Interviewer: The target is the XkdN-like protein from Apilactobacillus, with this sequence: MAEEQLNTNDEQQEELSTEPVSLDLFLKDNVDTQLDKKAIKIKGIKAPFVIQTISSKRFKEIQNDATTTSFNRKTGMKSQSVNQSKLTDLMMIEGIIQPDLNNAQLQESWGRVADPIGLLQDMVVRSGDYANLGTEITNLSGISTNDASEVDQVKK

The starting minibinder is: SDSDDDDETAEAISLAFFLFRINLYKALDGEGAREAVETAVKALRDVGFSPSEIAENGEDFIAELDDKFDDKKDELRRLIEEALS

Predicted structure:
């Protein structure tokens, strides 16, 4: 019964006032910055996966971790290359908090060592379910791909 | 180059890479594979990748796939080519 309310998104988009309010409402102590969580059922696994929002700060850190910077000594120009596989892996690992993919005993039961992505791919047998976890993480994080109408708006 | 515009572009490209690979992974399941591949290709196209660049990224994904997907690689390659045509 208590869990029914944890996964309810605020679907109500009321018009917000543009009238000024006190700056005090934005002080750190008056703002809730906890990350959202959502339970996802995976076929064949009795307990739900729990995903969390990837914060803007964590997304930037993951992007930086997955990016290799090189420097051309002759031109002075920097070059950056994103390791897409690493980016994907880091985002999945960050976004899944249950099960704890970094738990060594869990990995060992699946024959894995220091391989949270291998563990995830072993546990989530259907690639469609794996992909659904990924898209749900981006949706929960407010990083959506559903802005397909922007070109139509310009054409009016 | 202007750093603020570059940062936003790099973030958009990073998200596009994530969505590209996730949707190609979805396509391996078989159900809805054509639509998943079209979504993957669209993610990179929307951030300015050319068809040849998208094809190269598709081959990188395929080359990294676990051997258990060997019987899926030719179909995935074909669907990517179809989505780019």
């Amino acid at each position: 019964m208590a869990e029914e309310q944890l996964n309810t998104n605020d679907e109500q988009q009321e018009e917000l006032s543009t009238e000024p309010v006190s700056l005090d409402l934005f002080l750190k102590d008056n703002v809730d910055t906890q990350l959202d969580k959502k339970a996802i059922k995976i076929k064949g696994i009795k307990a739900p996966f729990v995903i969390q929002t990837i914060s803007s700060k964590r997304f930037k850190e993951i992007q930086n971790d997955a990016t290799t910077t090189s420097f051309n000594r002759k031109t002075g120009m920097k070059s950056q290359s994103v390791n897409q596989s690493k980016l994907t892996d880091l985002m999945m690992i960050e976004g899944i908090i249950q099960p704890d993919l970094n738990n060594a005993q869990l990995q060992e039961s699946w024959g894995r060592v220091a391989d949270p992505i291998g563990l995830l791919q072993d546990m989530v047998v259907r690639s469609g379910d794996y992909a659904n976890l990924g898209t749900e993480i981006t949706n929960l994080s407010g990083i959506s791909t559903n802005d397909a109408s922007e070109v139509d708006q310009v054409k009016k | 180059s202007d750093s603020d515009d570059d940062d936003e572009t790099a973030e958009a490209i990073s998200l596009a890479f994530f969505l590209f690979r996730i949707n190609l992974y979805k396509a391996l399941d078989g159900e809805g594979a054509r639509e998943a591949v079209e979504t993957a290709v669209k993610a990179l196209r929307d951030v300015g990748f050319s068809p040849s660049e998208i094809a190269e990224n598709g081959e990188d994904f395929i080359a990294e796939l676990d051997d258990k997907f060997d019987d899926k690689k030719d179909e995935l390659r074909r669907l990517i080519e179809e989505a780019l045509s």

Designer: Every structure and outcome here comes from comparing computed models, and none is measured.

Interviewer: Does Phe17Gln+Glu31Val in the binder tend to improve or spoil predicted binding?

Designer: It tends to spoil it, so the starting design remains the running best. Binder Phe17, on the first helix, rests against target Val82 and Gln84, while the binder's loop residue Glu31 has no lasting contact. The variant cannot be placed reliably on the target, and neither replacement can be blamed alone.

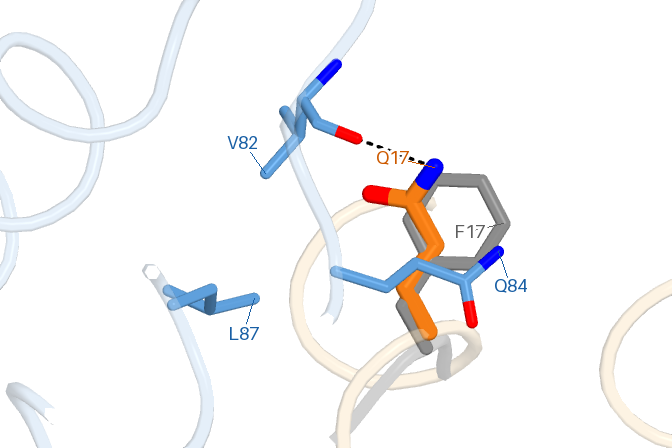
Phe17Gln beside target Val82, Gln84 and Leu87, with the old side chain gray, the new one orange and target residues blue. Dashes in these pictures mark polar contacts in a single prediction; the description keeps to bonds found in a majority of the models.

Interviewer: Does Ala43His+Lys68Arg make a weaker binder in the model?

Designer: It is predicted to be stronger, in fact, and becomes the running best. On the binder's second helix, His43 grazes target Thr145 and Ala148, where alanine made no regular contact. Loop position 68 gives up a faint touch on target Gln121, and binder Ile22 leaves target Thr88. These small changes don't explain the gain.

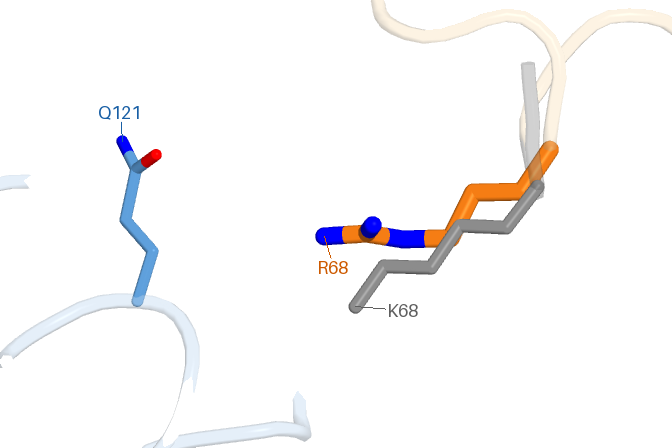
Lys68Arg shown with target Gln121.

Interviewer: Assess whether Ile22Glu+Glu56Ile damages modelled binding.

Designer: It does; predicted binding suffers badly, and the pair is dropped. Binder Ile22, on the first helix, lies against target Ala131 and Gly134, whereas Glu56, on the binder's third helix, has no steady partner. The variant has no dependable placement. I infer that a charged glutamate suits this nonpolar patch poorly.

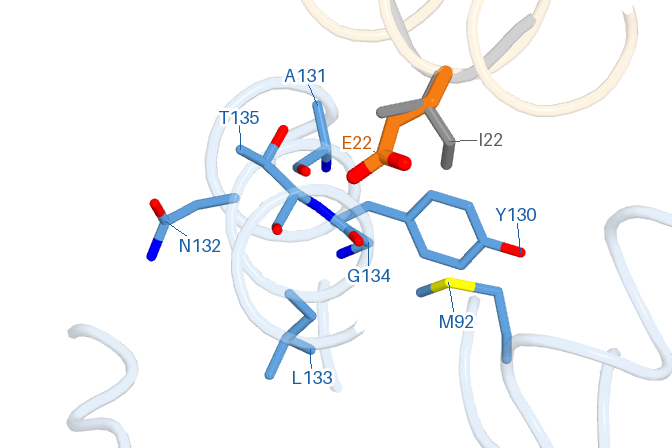
Ile22Glu laid onto the earlier design's pose, near target Tyr130, Ala131, Gly134 and Thr135.

Interviewer: Is Glu11Thr+Ser14Asn+Phe17Gly expected to improve binding or spoil it?

Designer: It is expected to improve it, and all three first-helix replacements carry forward. Binder Thr11 keeps the contact with target Phe59 and adds a hydrogen bond to Gln63. Binder Asn14 retains serine's contacts with target Gln63 and Leu87, and also reaches Val82 and hydrogen-bonds to Gln84. Without a ring, position 17 only skims target Gln84.

Elsewhere, binder Glu64 gains a hydrogen bond to target Ser85, while binder Ala10 and Asn57 lose theirs. The new polar contacts may outweigh the losses, but no single replacement can take the credit.

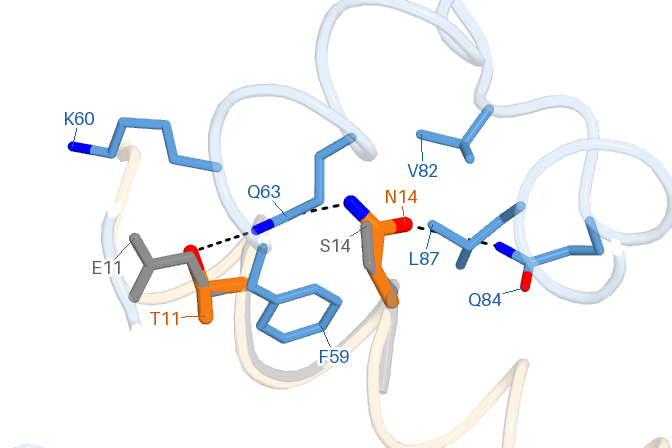
Ser14Asn and Glu11Thr among target Phe59, Gln63, Val82, Gln84 and Leu87.

Interviewer: Would Ala10Met+Arg68Val give weaker predicted binding?

Designer: Yes, much weaker in the model, so the running best stands. On the first helix, position 10 trades a light touch on target Gln63 for packing against Val82. Loop position 68 loses glancing contacts, now with target Gln121, Val124 and Val125. None of this clearly accounts for so large a fall.

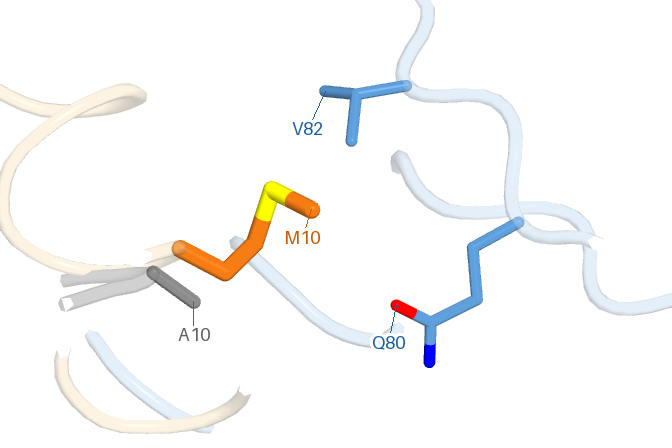
Ala10Met beside target Gln80 and Val82.

Interviewer: Does Arg21Tyr+Ile22Met damage computed binding?

Designer: It doesn't; predicted binding improves, making this the running best. Binder Tyr21 covers target Gln84, Ser85 and Thr88, as arginine did. Binder Met22 holds on to target Ala131 and Gly134 and extends to Thr135. The hydrogen bond to target Gln84 passes from binder Asn14 to the Gly17 backbone, and binder Tyr25 settles against target Ser127. A flat ring beside a flexible nonpolar chain may fit these target helices better, though their shares can't be separated.

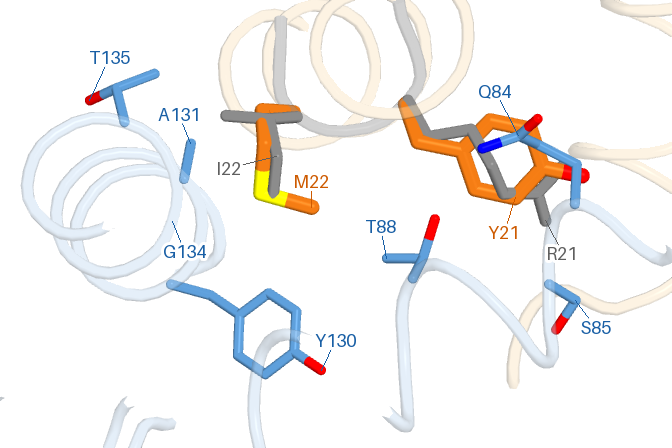
Ile22Met and Arg21Tyr with target Gln84, Ser85, Thr88, Ala131, Gly134 and Thr135.

Interviewer: Does Glu64Asp+Asp67Gly tend to improve or spoil the prediction?

Designer: It seems to do neither, and is not kept. On the binder's third helix, the shorter Asp64 still hydrogen-bonds to target Ser85, and loop position 67 has no stable contact either way. Binder Tyr25 gains a hydrogen bond to target Gln121, without evident benefit.

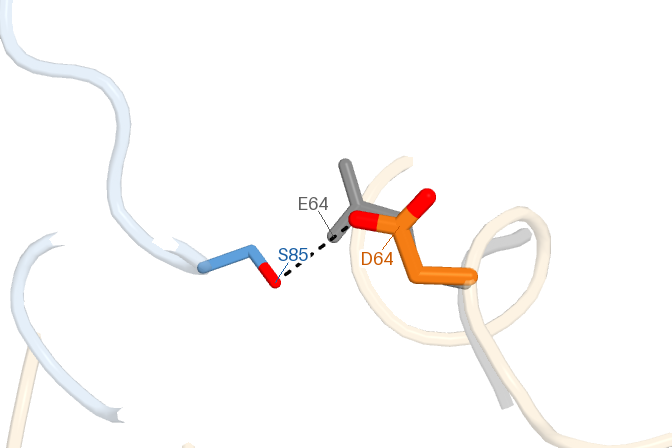
Glu64Asp next to target Ser85.

Interviewer: Is the binder predicted to be weaker with Asp6Ala+Ser52Asp?

Designer: Yes, far weaker by prediction, so both are discarded. Neither position 6 on the first helix nor 52 on the third holds the target, before or after. Yet the binder shifts, and its Asn14 comes off target Val82. The contacts leave the cause unclear.

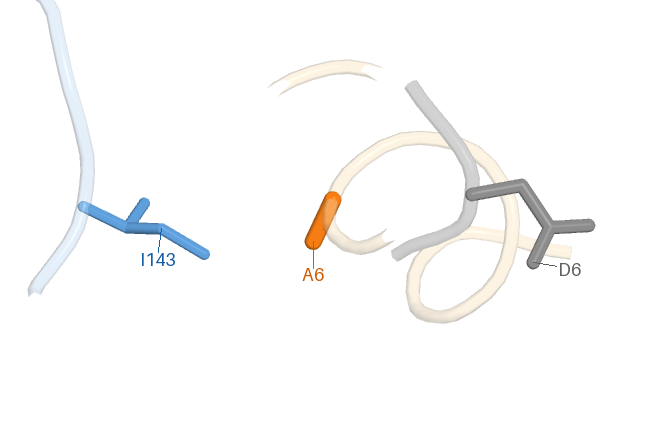
Asp6Ala with target Ile143, the old binder laid onto the new pose.

Interviewer: Assess whether Tyr21Trp+Tyr25Leu+Asp29Asn damages predicted binding.

Designer: It does; modelled binding suffers greatly, and the running best is unchanged. Binder positions 21 and 29 keep their partners. Binder Leu25 still meets target Tyr130 and keeps a backbone hydrogen bond to Ser127, but no longer nestles against that serine. Binder Gly17, Phe18 and Phe69 lose links to target Gln84, Met92 and Ser127, respectively. More bulk at 21 or less at 25 may unsettle the helix.

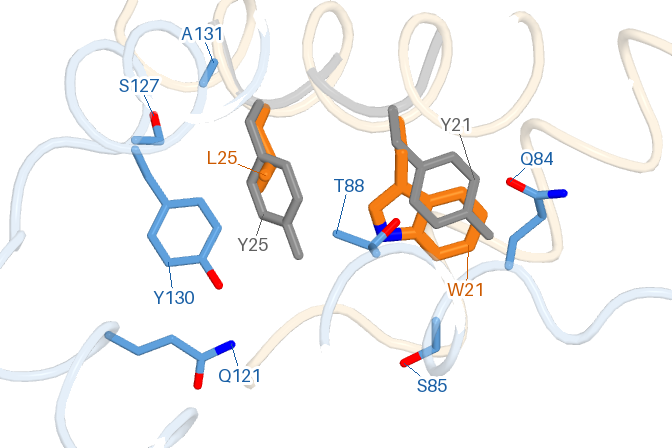
Tyr25Leu and Tyr21Trp near target Gln84, Ser85, Thr88, Ser127 and Tyr130.

Interviewer: Would Ala12Pro+Leu19Phe+Asp29Glu improve or spoil binding in the model?

Designer: It is predicted to spoil it severely, and is set aside. Binder Pro12 newly brushes target Gln63, Phe19 makes fuller contact with target Thr138, and position 29 loses its backbone hydrogen bond to target Ser127. The binder moves, gaining some packing, but its Asp7 loses a salt bridge to target Lys60 and its Thr11 leaves target Phe59 and Gln63. Proline interrupts helical hydrogen bonding, so it plausibly distorts the first helix.

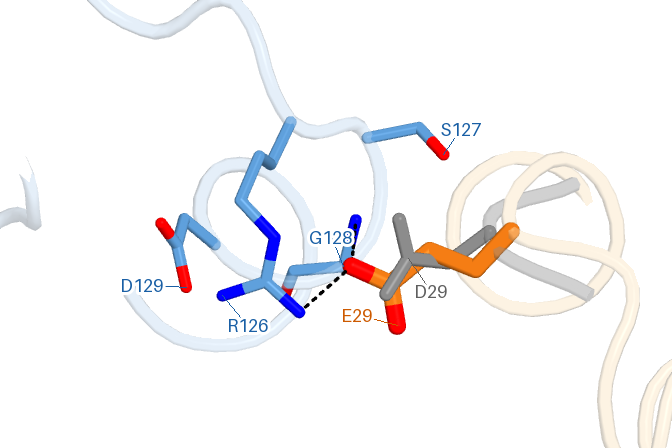
Asp29Glu beside target Arg126, Ser127, Gly128 and Asp129.

Interviewer: Does Leu15Glu+Met22Glu+Leu28Asp make the modelled binder weaker?

Designer: Yes, a much weaker binder is predicted, and nothing carries forward. In the running best, Leu15 sits against target Thr138, Ile143 and Thr145, Met22 covers the patch around target Gly134, and Leu28 just reaches target Ser127. With three acids there, no trustworthy arrangement emerges. The cost of burying charge is a likely reason, consistent with the earlier glutamate at 22.

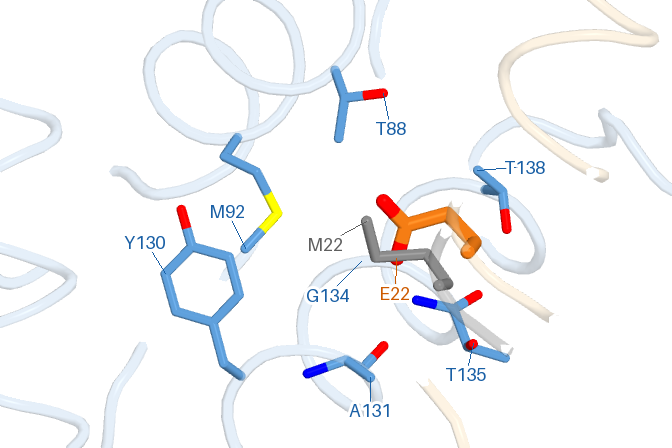
Met22Glu among target Thr88, Met92, Ala131, Gly134 and Thr135.

Interviewer: Is Glu64Asp+Phe69Tyr expected to damage binding?

Designer: It isn't; predicted binding is stable, and the running best stays. Either aromatic ring at binder loop position 69 leans on target Ser127. This time binder Asp64 only grazes target Ser85, which suggests that the hydrogen bond there is dispensable.

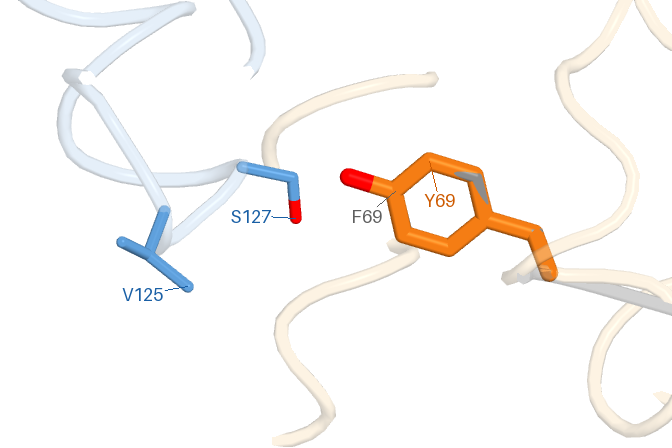
Phe69Tyr near target Val125 and Ser127.

Interviewer: Does Met22Ile+Tyr25Gln tend to improve or spoil computed binding?

Designer: It spoils the prediction by a wide margin and is not adopted. Binder Ile22 contacts target Tyr130 in place of Thr135. Binder Gln25 stays on target Tyr130 but loses both packing and backbone bonding to Ser127. Despite new packing nearby, binder Gly17 and Asp29 also lose their backbone hydrogen bonds to the target. Removing the ring may loosen this end of the helix, though the return to isoleucine could contribute.

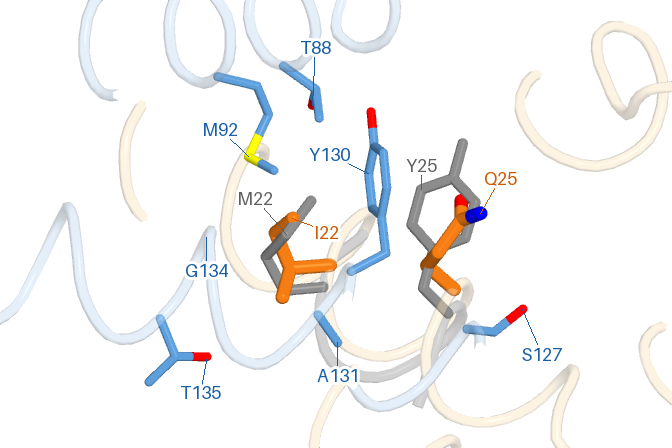
Met22Ile and Tyr25Gln with target Ser127, Tyr130, Ala131, Gly134 and Thr135.

Interviewer: Would Glu8Asp+Leu15Ile+Phe18Ser weaken predicted binding?

Designer: Yes, it is computed to be far weaker, so the running best holds. Binder Glu8 has no consistent contact, but Leu15 occupies the patch around target Ile143, and Phe18 spans target Thr88, Met91, Met92, Gly134 and Thr138. The variant finds no convincing position. A small polar serine probably cannot fill the ring's space between two target helices, although that replacement is not isolated.

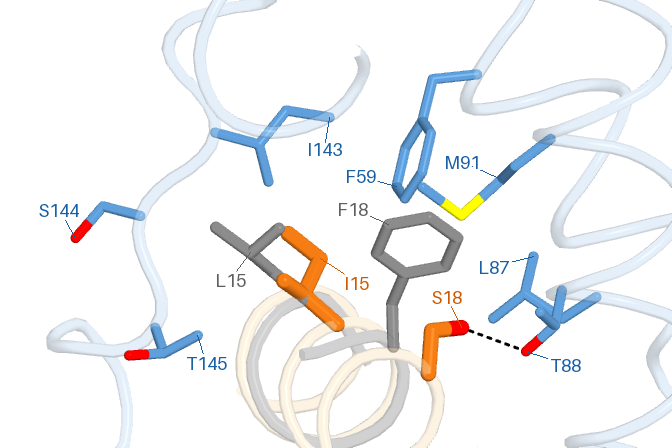
Phe18Ser and Leu15Ile near target Phe59, Leu87, Thr88, Met91, Ile143 and Thr145.

Interviewer: Assess whether Tyr25Asp+Phe69Tyr damages binding in the model.

Designer: It does; predicted binding suffers heavily, and the variant is dropped. Binder Asp25 keeps the backbone hydrogen bond to target Ser127 but loses the ring's packing against Ser127 and Tyr130, while binder Tyr69 merely skims target Val125 and Ser127. Binder Asp29 gains hydrogen bonds to the target backbone, yet Gly17 loses its bond to target Gln84 and Tyr21 leaves target Thr88. Since Phe69Tyr was tolerated earlier, Tyr25Asp is the likelier cause.

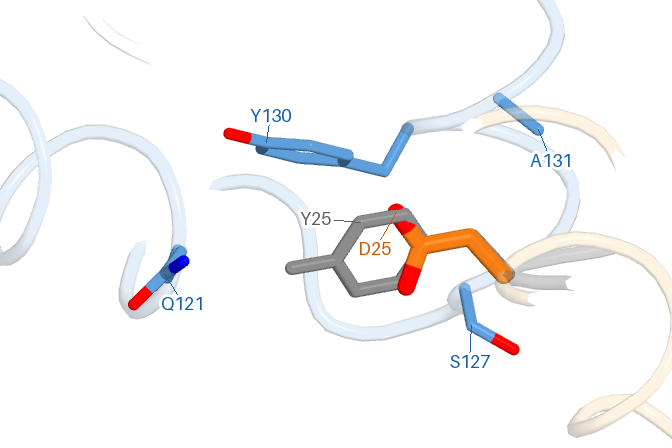
Tyr25Asp beside target Gln121, Ser127, Tyr130 and Ala131.

Interviewer: Which design is best overall?

Designer: The one carrying Glu11Thr+Ser14Asn+Phe17Gly+Arg21Tyr+Ile22Met+Ala43His+Lys68Arg. It is predicted to bind far better than the start, with a confidently modelled interface.

Its sequence is: SDSDDDDETATAINLAGFLFYMNLYKALDGEGAREAVETAVKHLRDVGFSPSEIAENGEDFIAELDDRFDDKKDELRRLIEEALS

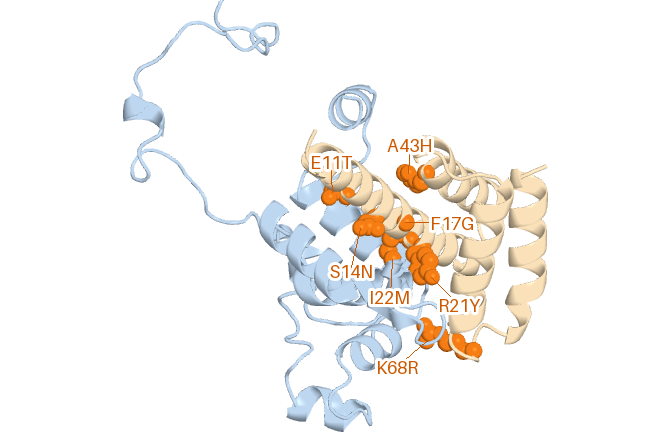
The whole final complex, with the target pale blue, the binder pale orange and side chains that differ from the start as orange spheres.

Interviewer: What does this target want from a binder?

Designer: The predictions favor one main helix with a nonpolar middle: leucine at 15 against target Ile143, phenylalanine at 18 against target Met91 and Met92, and methionine at 22 over target Ala131, Gly134 and Thr135. They also favor tyrosines at 21, along target Gln84, Ser85 and Thr88, and at 25, against target Ser127 and Tyr130.

Polar contacts surround that core. Binder Asp7 pairs with target Lys60, Thr11 and Asn14 hydrogen-bond to target Gln63, and Gly17 and Asp29 make backbone hydrogen bonds to target Gln84 and Ser127, respectively. Either acid at binder position 64 appears acceptable, as does phenylalanine or tyrosine at 69.

The predictions argue against acids at binder positions 15, 22 and 25, losing the rings at 18 or 25, and proline within the helix. Because the replacements came in groups, each of these preferences remains an inference.